# Designing an antibody Fv against a Pseudomonas DUF2188 protein

The site on this DUF2188 domain-containing protein mixes charged and small nonpolar side chains across two helices and a loop. A binder has to cover the nonpolar surface without stranding the neighbouring charges away from water.

Target sequence: MPHFRVHYRKDGEPRQLDLGHPQATLAPHEAALAVLEHLRADAENSLALPPADAPAEAILRQAEVHGLTDIRVEELAS

Starting Fv: VH: QVQLVQSGAEVKKPGSSVKVSCKASGYTFSDYAMHWVRQAPGQGLEWMGIINLKKDYKYYNQRFKGRVTITADESTSTAYMELSSLRSEDTAVYYCARDDNKYGALLYWGQGTLVTVSS VL: DIVMTQTPLSLSVTPGQPASISCRSSQSVLLSKGINFLHWYLQKPGQSPQLLIYKASNRASGVPDRFSGSGSGTDFTLKISRVEAEDVGVYYCMQDKRWPLTFGQGTKLEIK

Computed backbone of the complex, before any changes:
């Protein structure tokens, strides 16, 4: 299974998340959703998740509302 | 102590709109999202939508097809839910409920506001 | 939408006897840290709903220990070890993993 490193900023602070993804590429909206799910699992604040099948633009806009910017995806060697 | 106090019961005609208020106290109003939930007589609970005051965004249950508008006034610590184009099927008790990060989305509930839609 | 299905829809229980309510979700409500975003509410007659169990298995403040929740993923159970008269009302499961938030149909508990 391919692995990726998602680089992002949370409220301006640089962060990263490593994850496995079954596809050969990880789209920006898929990376954003994975970061939102990660923050929901860690955060004490209630972060509402978008529907999993929401349009890519809607997911990215909601990520921006939650302070996610500068999302960049790096493929890791397996 | 957290309190959510809602406006009083209303009787409305079909085709009109209703705006229910929910005044919050006992916490910093803008720090927590507010939800609206309704319950038709003898029926279950139906989630209507959320306003996230801190992030300034909203999400509505698509089942209401744009008839619901949720707003808030930070200066009065009051959330509002407006439902337009009322029908008899909209007769229900309408609740506000405050979000919580530990205890789930619907921790503190208002007392409910009965809205009756009849000719 | 995540559909929540409760069984049974109605229970009639002799005081002191146990009760069990099932809730199934059409999609998993579990996230990666092992947290289930599934909650149980009790609505007593004439009252607003009140939180009973949060995140599948944790009792809310002031809830007696005769109430317990279990399950993970898609299958959840609320149990009352000894039903008392004050337990009458309608029990709802609710998921808050994804919008829209959704409830089970409710299970009405009565004393016979």
């Amino acid at each position: 299974m391919p692995h990726f490193r998602v680089h992002y900023r949370k409220d301006g602070e640089p962060r990263q998340l490593d994850l496995g993804h079954p596809q050969a590429t990880l789209a920006p909206h898929e990376a954003a959703l994975a970061v939102l799910e990660h923050l929901r699992a860690d955060a004490e604040n209630s972060l509402a998740l978008p529907p999993a099948d929401a349009p890519a633009e809607a997911i990215l806009r909601q990520a921006e509302v939650h302070g996610l910017t500068d999302i960049r995806v790096e493929e890791l060697a397996s | 102590q957290v309190q959510l106090v809602q406006s009083g019961a209303e009787v409305k005609k079909p085709g009109s709109s209703v705006k229910v208020s929910c005044k919050a106290s006992g916490y910093t109003f803008s720090d927590y999202a507010m939800h609206w939930v309704r319950q038709a007589p003898g029926q279950g609970l139906e989630w209507m939508g959320i306003i996230n005051l801190k992030k300034d965004y909203k999400y509505y249950n698509q089942r209401f097809k744009g008839r619901v508008t949720i707003t808030a006034d930070e200066s009065t610590s009051t959330a509002y839910m407006e439902l337009s184009s009322l029908r008899s099927e909209d007769t229900a008790v309408y609740y506000c409920a405050r979000d919580d990060n530990k205890y789930g989305a619907l921790l503190y509930w208002g007392q409910g506001t009965l809205v009756t839609v009849s000719s | 939408d995540i559909v929540m299905t409760q069984t049974p829809l109605s229970l009639s229980v002799t005081p002191g006897q146990p009760a069990s309510i099932s809730c199934r979700s059409s999609q998993s409500v579990l996230l990666s840290k092992g947290i289930n975003f599934l909650h149980w509410y009790l609505q007593k007659p004439g009252q607003s709903p009140q939180l009973l169990i949060y995140k599948a298995s944790n009792r809310a403040s002031g809830v007696p220990d005769r109430f317990s929740g279990s399950g993970s993923g898609t299958d959840f159970t609320l149990k009352i070890s000894r039903v008392e008269a004050e337990d009458v009302g309608v029990y709802y499961c609710m998921q808050d993993k994804r919008w829209p938030l959704t409830f089970g149909q409710g299970t009405k508990l009565e004393i016979k």

All structures here are computed, and every effect on binding comes from calculation rather than measurement. Binder residues are marked HC (heavy chain) or LC (light chain) and numbered sequentially along each chain; unmarked residues belong to the target. Each step mutates the current lead, initially the starting Fv, and is carried forward only where stated.

## Step 1: LC p.Lys33His and LC p.Arg98Trp

LC Lys33, in CDR-L1, touches Ala41 and forms a salt bridge with Asp42. LC Arg98, in CDR-L3, pairs with Glu37, contacts Leu49 and Ala52, and hydrogen-bonds to the Pro50 backbone. Relative to the current lead, these mutations seem to disfavor complex formation. No reliable pose emerges, but losing two salt bridges is a plausible cost.

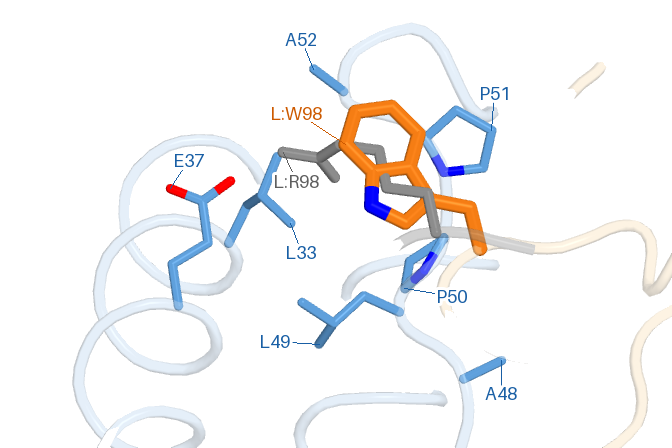
LC p.Arg98Trp near Glu37 and Pro50, with the old side chain gray, the new one orange and target residues blue. Here and below, any dashes link polar atoms that lie close in one sampled model; the text goes by what most predictions agree on, which may be fewer bonds.

## Step 2: LC p.Arg98Trp

Swap in tryptophan alone for the arginine that pairs with Glu37, and the Fv ends up a weaker predicted binder. Its placement is uncertain, though a neutral indole cannot reproduce that charge pairing.

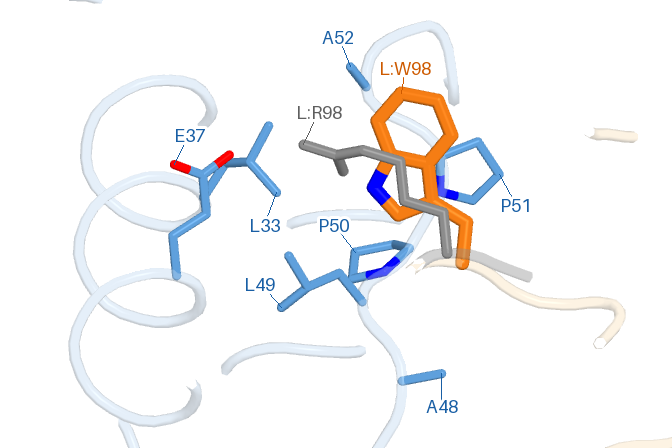
LC p.Arg98Trp with Glu37, Leu49, Pro50 and Ala52.

## Step 3: LC p.Asp96Gln

LC Asp96, in CDR-L3, holds Arg40 through a salt bridge and a backbone hydrogen bond. Our model estimates that glutamine leaves binding about unchanged. The backbone bond survives, and new contacts (HC Lys55 with Leu47, LC Ile35 with Ala41) may offset the lost bridge.

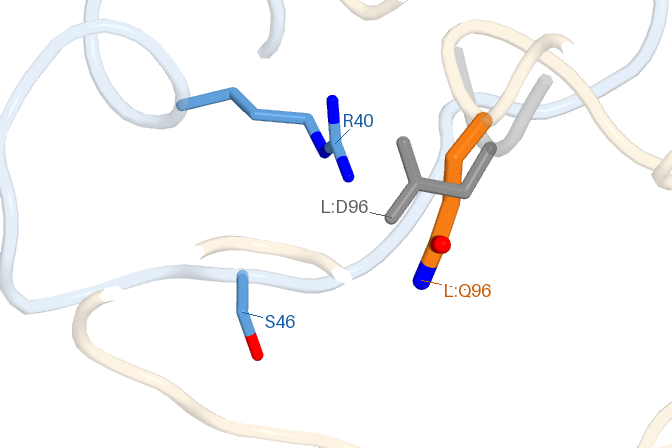
LC p.Asp96Gln with Arg40 and Ser46.

## Step 4: HC p.Asn101Arg and LC p.Leu31Asn

HC Asn101, in CDR-H3, rests against Glu44, while LC Leu31, in CDR-L1, meets Arg40 and Leu49. The pair is likely a setback. The model cannot place this variant with confidence; lost nonpolar contact or a crowded arginine could each be responsible.

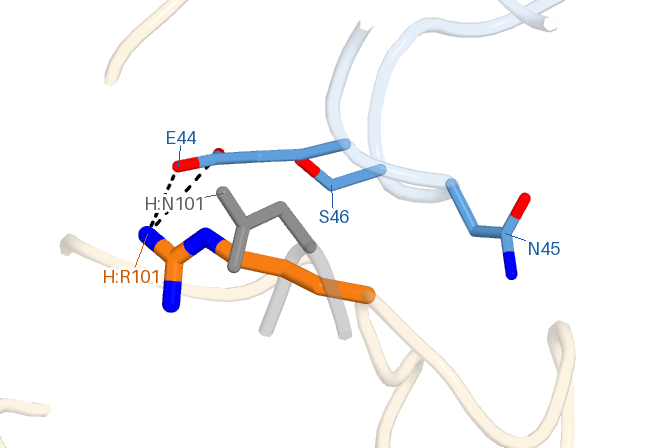
HC p.Asn101Arg with Glu44, Asn45 and Ser46.

## Step 5: HC p.Asp99Glu

HC Asp99, in CDR-H3, only grazes Ser46. Relative to the current lead, glutamate seems to leave complex formation unaffected. The longer side chain reaches Ser46 and hydrogen-bonds to it, perhaps just repaying the cost of displacing water.

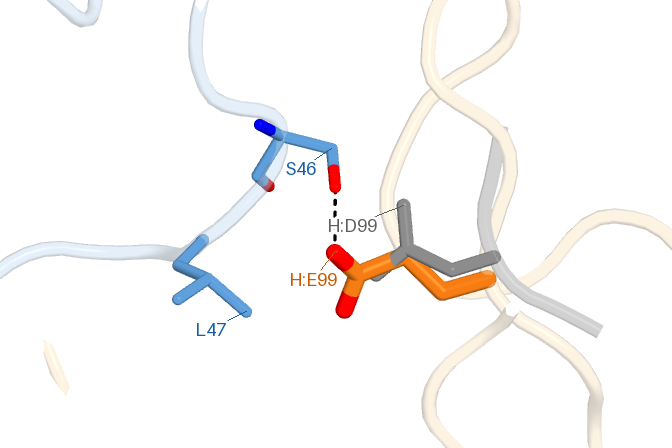
HC p.Asp99Glu with Ser46 and Leu47.

## Step 6: HC p.Asp100Thr

HC Asp100, also in CDR-H3, has no lasting target contact. Swap in threonine and predicted binding ends up much like the current lead's. Threonine does not engage the target either, which probably explains this, although LC Ile35 settles against Ala41.

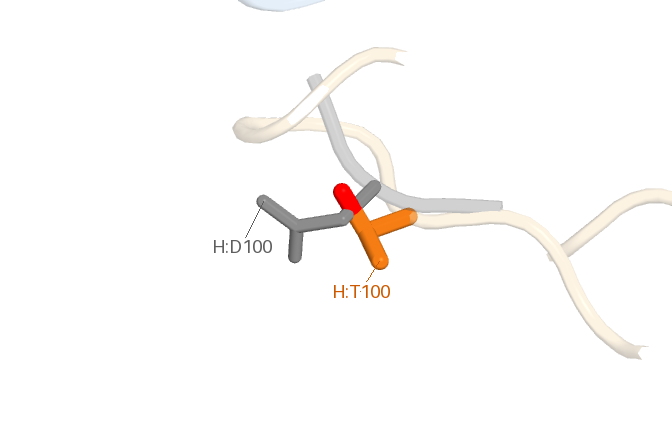
HC p.Asp100Thr, with no target residue near enough to draw.

## Step 7: LC p.Ile35Asp and LC p.Arg98Pro

LC Ile35, in CDR-L1, brushes Ala41, and LC Arg98 links Glu37 to the target loop. Our model estimates that these mutations diminish binding. There is no dependable pose, but proline, like tryptophan, lacks arginine's charge, and the new aspartate may add its own penalty.

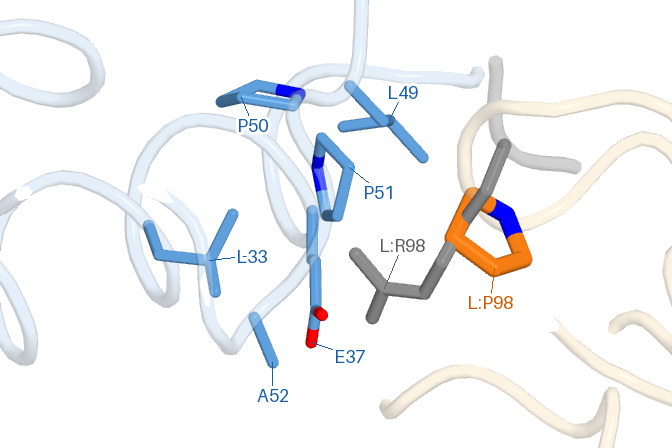
LC p.Arg98Pro with Glu37, Leu49, Pro50 and Ala52.

## Step 8: HC p.Asn52Glu and LC p.Ile35Trp

HC Asn52, in CDR-H2, makes no steady contact, and LC Ile35 only brushes Ala41. The pair is likely a large improvement and becomes the current lead.

HC Glu52 just reaches Leu47, and LC Trp35 still only skims Ala41. Elsewhere, LC Leu31 gains Ala41, while LC Trp99 gives up Gln62 and hydrogen-bonds to the Ala48 backbone. The mutated residues' own contacts do not explain so large a gain; the interface may be seating differently.

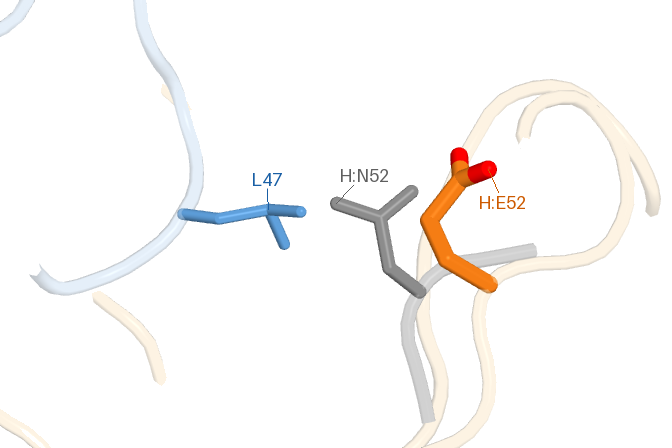
HC p.Asn52Glu with Leu47.

## Step 9: HC p.Asn101Ile

HC Asn101 now makes only glancing contact with Ser46. Relative to the current lead, isoleucine seems to favor complex formation, and it is carried forward. It lies across Ala43, Glu44 and Ser46, although LC Leu31 loses Ala41. The branched hydrocarbon probably covers this loop without burying a polar amide.

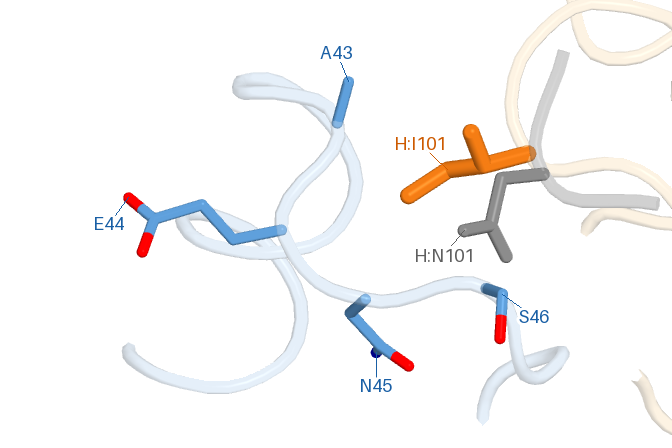
HC p.Asn101Ile with the loop from Ala43 to Ser46.

## Step 10: HC p.Ile101Thr

HC Ile101 spans Ala43, Glu44 and Ser46. Swap in threonine and the Fv is expected to bind more weakly. Only the Ala43 contact remains. Both residues are beta-branched, so isoleucine's advantage appears to lie in its reach and nonpolar bulk.

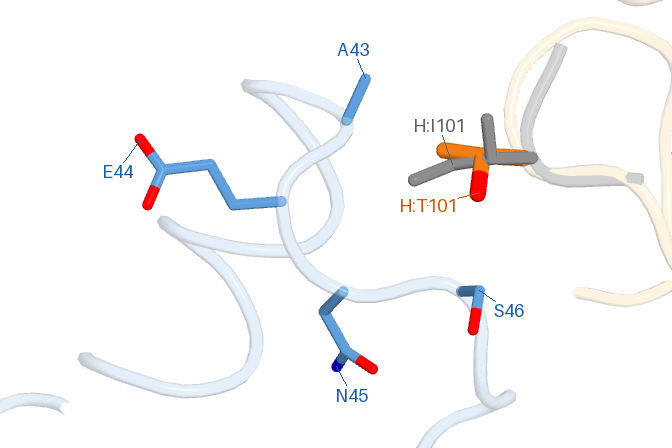
HC p.Ile101Thr with the loop from Ala43 to Ser46.

## Step 11: HC p.Tyr57Gln and LC p.Leu31Lys

HC Tyr57, in CDR-H2, sits against Leu47, Gln62 and Val65 and hydrogen-bonds to Gln62. LC Leu31 touches Glu37, Arg40 and Leu49. Our model estimates that the mutations sharply diminish binding. It finds no trustworthy pose; removing the ring and putting a positive charge near Arg40 could both contribute.

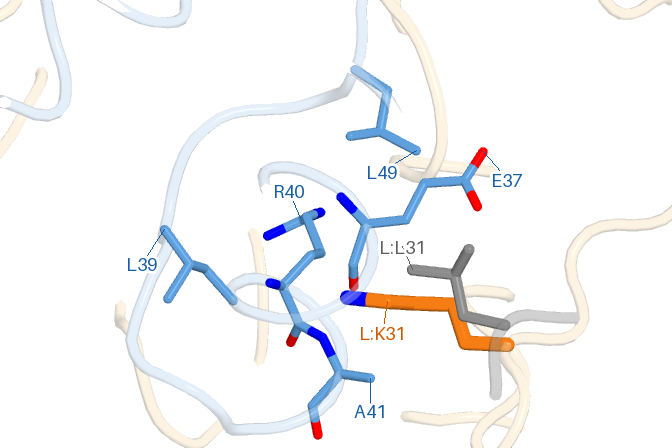
LC p.Leu31Lys, overlaid on the earlier design's pose, with Glu37, Arg40 and Leu49.

## Step 12: LC p.Trp35Ile

LC Trp35 rests on Ala41 in the current lead. Returning to isoleucine is likely a wash, so tryptophan stays. Isoleucine makes the same contact, suggesting that the indole is dispensable and that HC p.Asn52Glu supplies much of the gain in step 8.

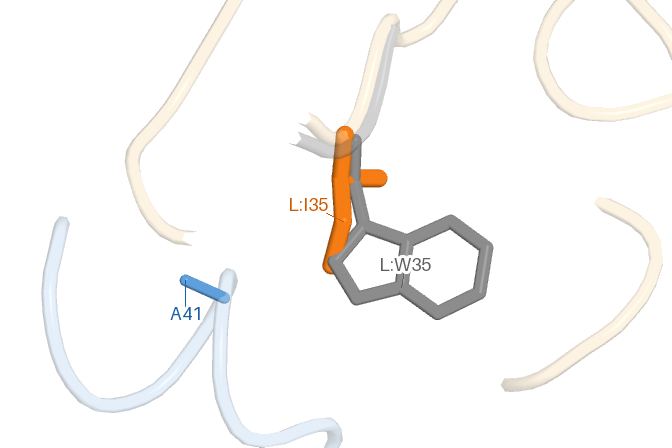
LC p.Trp35Ile with Ala41.

## Step 13: LC p.Phe37Leu

LC Phe37, in CDR-L1, lies against Arg40. Relative to the current lead, leucine seems to strongly disfavor complex formation. It still touches Arg40, and CDR-L1 gains contacts with Glu37 and Ala41, but LC Leu31 loses Leu49 and LC Arg98 loses its salt bridge to Glu37. A flat aromatic face may suit arginine through cation–π attraction while keeping neighbouring contacts aligned.

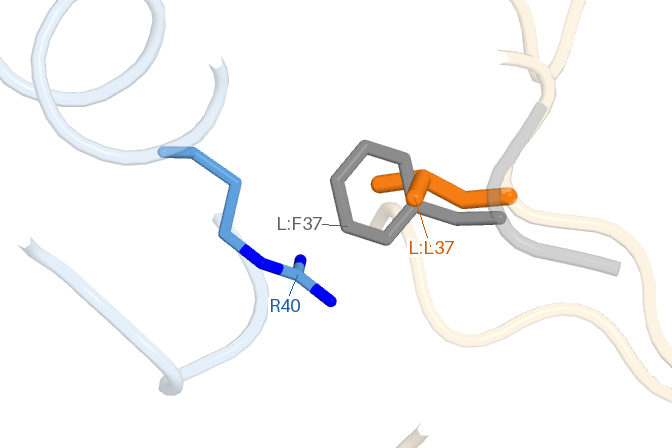
LC p.Phe37Leu with Arg40.

## Step 14: LC p.Lys33Phe and LC p.Phe37Ile

LC Lys33 pairs with Asp42, and LC Phe37 supports Arg40. Swap in both mutations and predicted binding ends up far weaker. The pose is unresolved. The result fits a need for the ring beside Arg40, though the missing lysine charge may also matter.

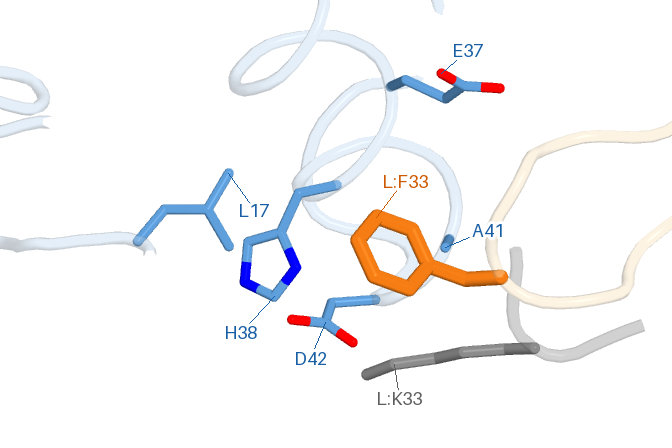
LC p.Lys33Phe with Glu37, His38, Ala41 and Asp42.

## Step 15: LC p.Phe37Tyr and LC p.Leu101Ile

LC Phe37 contacts Arg40, while LC Leu101, in CDR-L3, scarcely reaches Ala48. Our model estimates that the pair diminishes binding. Tyrosine keeps the Arg40 contact and hydrogen-bonds to its backbone, and HC Asp99 bonds to Ser46. However, LC Ile101 has no stable contact, LC Leu31 loses Leu49, and LC Lys33 loses its bridge to Asp42. Those losses may outweigh the new bonds, and either mutation could cause them.

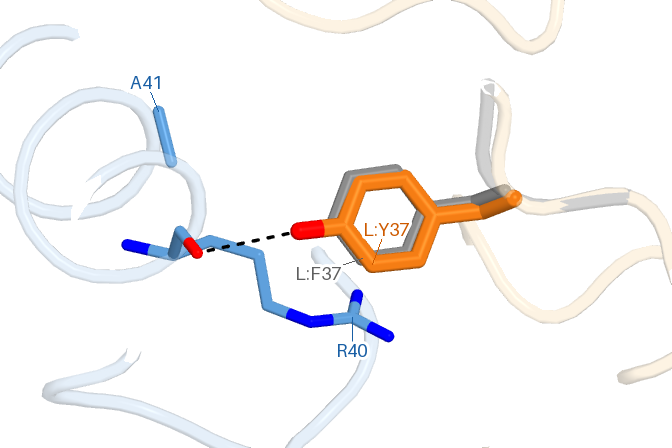
LC p.Phe37Tyr with Arg40 and Ala41.

## Step 16: HC p.Tyr57Gln and LC p.Trp35Val

HC Tyr57 covers Leu47, Gln62 and Val65, and LC Trp35 covers Ala41. This combination is likely a major setback. Glutamine retains Leu47, Val65 and the hydrogen bond to Gln62, while valine hardly reaches Ala41. LC Trp99 regains Gln62 but loses its bond to the Ala48 backbone. Since LC position 35 tolerates isoleucine, the missing tyrosine ring is the likelier cause, though neither mutation is tested alone.

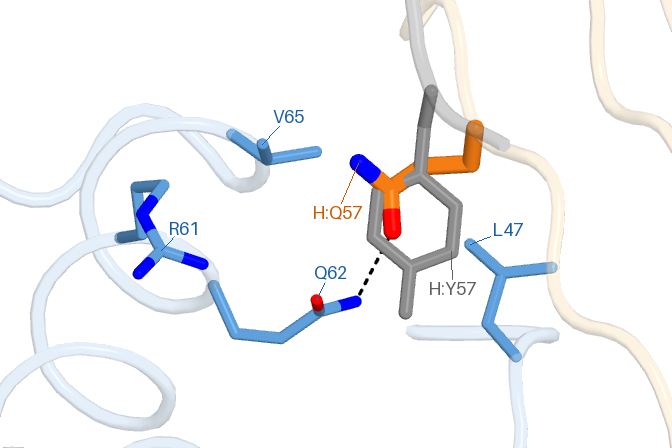
HC p.Tyr57Gln with Leu47, Gln62 and Val65.

## Step 17: HC p.Tyr57Leu and LC p.Ser32Ala

HC Tyr57 joins Leu47 to Gln62 and Val65, while LC Ser32, in CDR-L1, grazes Ala41. Swap in leucine and alanine and modelled binding ends up far weaker. Leucine keeps only Leu47, and alanine remains marginal. LC Leu31 loses Leu49, and LC Trp99 loses Leu47 and its Ala48 bond. Hydrophobicity alone apparently cannot replace tyrosine, although the alanine may share the blame.

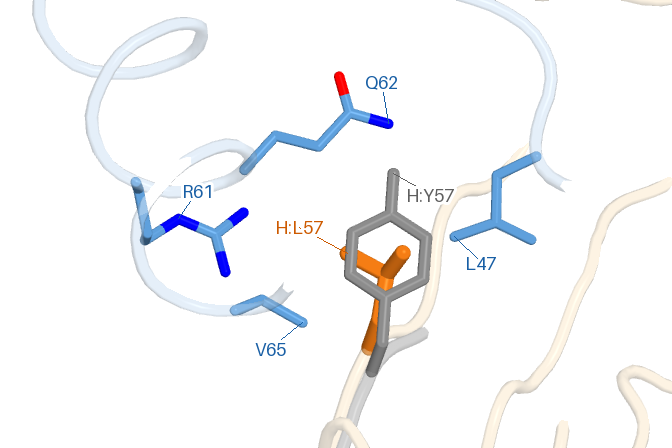
HC p.Tyr57Leu with Leu47, Gln62 and Val65.

## Step 18: LC p.Ser32Val

LC Ser32 has just its faint contact with Ala41. Our model estimates that valine boosts binding, and it is kept. It nestles against Glu37 and His38, plausibly covering helix surface that serine leaves open. LC Leu31 and LC Lys33 gain Ala41 and HC Asp99 hydrogen-bonds to Ser46, while LC Leu31 releases Leu49, so that contact appears expendable.

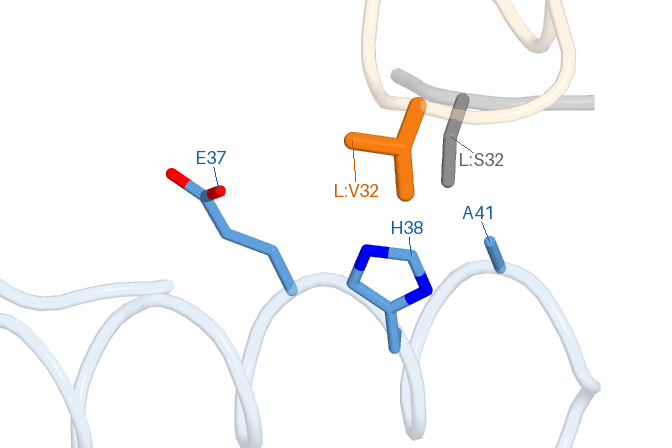
LC p.Ser32Val with Glu37, His38 and Ala41.

## The final lead

The best design overall combines HC p.Asn52Glu, HC p.Asn101Ile, LC p.Ser32Val and LC p.Ile35Trp. It is predicted to bind far better than the start, with a confidently modelled interface.

Final Fv: VH: QVQLVQSGAEVKKPGSSVKVSCKASGYTFSDYAMHWVRQAPGQGLEWMGIIELKKDYKYYNQRFKGRVTITADESTSTAYMELSSLRSEDTAVYYCARDDIKYGALLYWGQGTLVTVSS VL: DIVMTQTPLSLSVTPGQPASISCRSSQSVLLVKGWNFLHWYLQKPGQSPQLLIYKASNRASGVPDRFSGSGSGTDFTLKISRVEAEDVGVYYCMQDKRWPLTFGQGTKLEIK

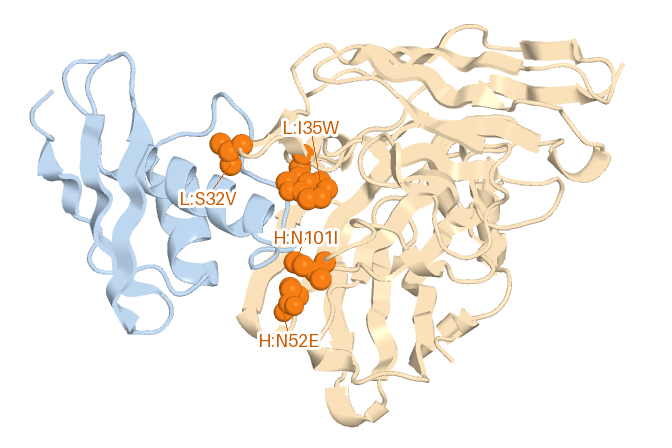
The final complex, with the target pale blue, the binder pale orange and side chains that differ from the start as orange spheres.

## What this target wants

Along the helix bearing Arg40, the predictions favor phenylalanine at LC 37 and a compact nonpolar valine at LC 32. Leucine at LC 31 and lysine at LC 33, facing Asp42, also look worth keeping, though they are only mutated in pairs. LC 35 accepts isoleucine or tryptophan, and LC 96 aspartate or glutamine.

Along the loop, they favor isoleucine at HC 101 and arginine at LC 98, with LC Trp99 hydrogen-bonding to the target backbone. Tyrosine at HC 57 appears to bridge the loop and the helix bearing Gln62, and glutamate at HC 52 seems helpful for reasons the contacts leave unclear.

The predictions argue against replacing the rings at LC 37 and HC 57, removing the arginine at LC 98, or shrinking HC 101 to a small polar residue. An added hydrogen bond does not by itself ensure better predicted binding.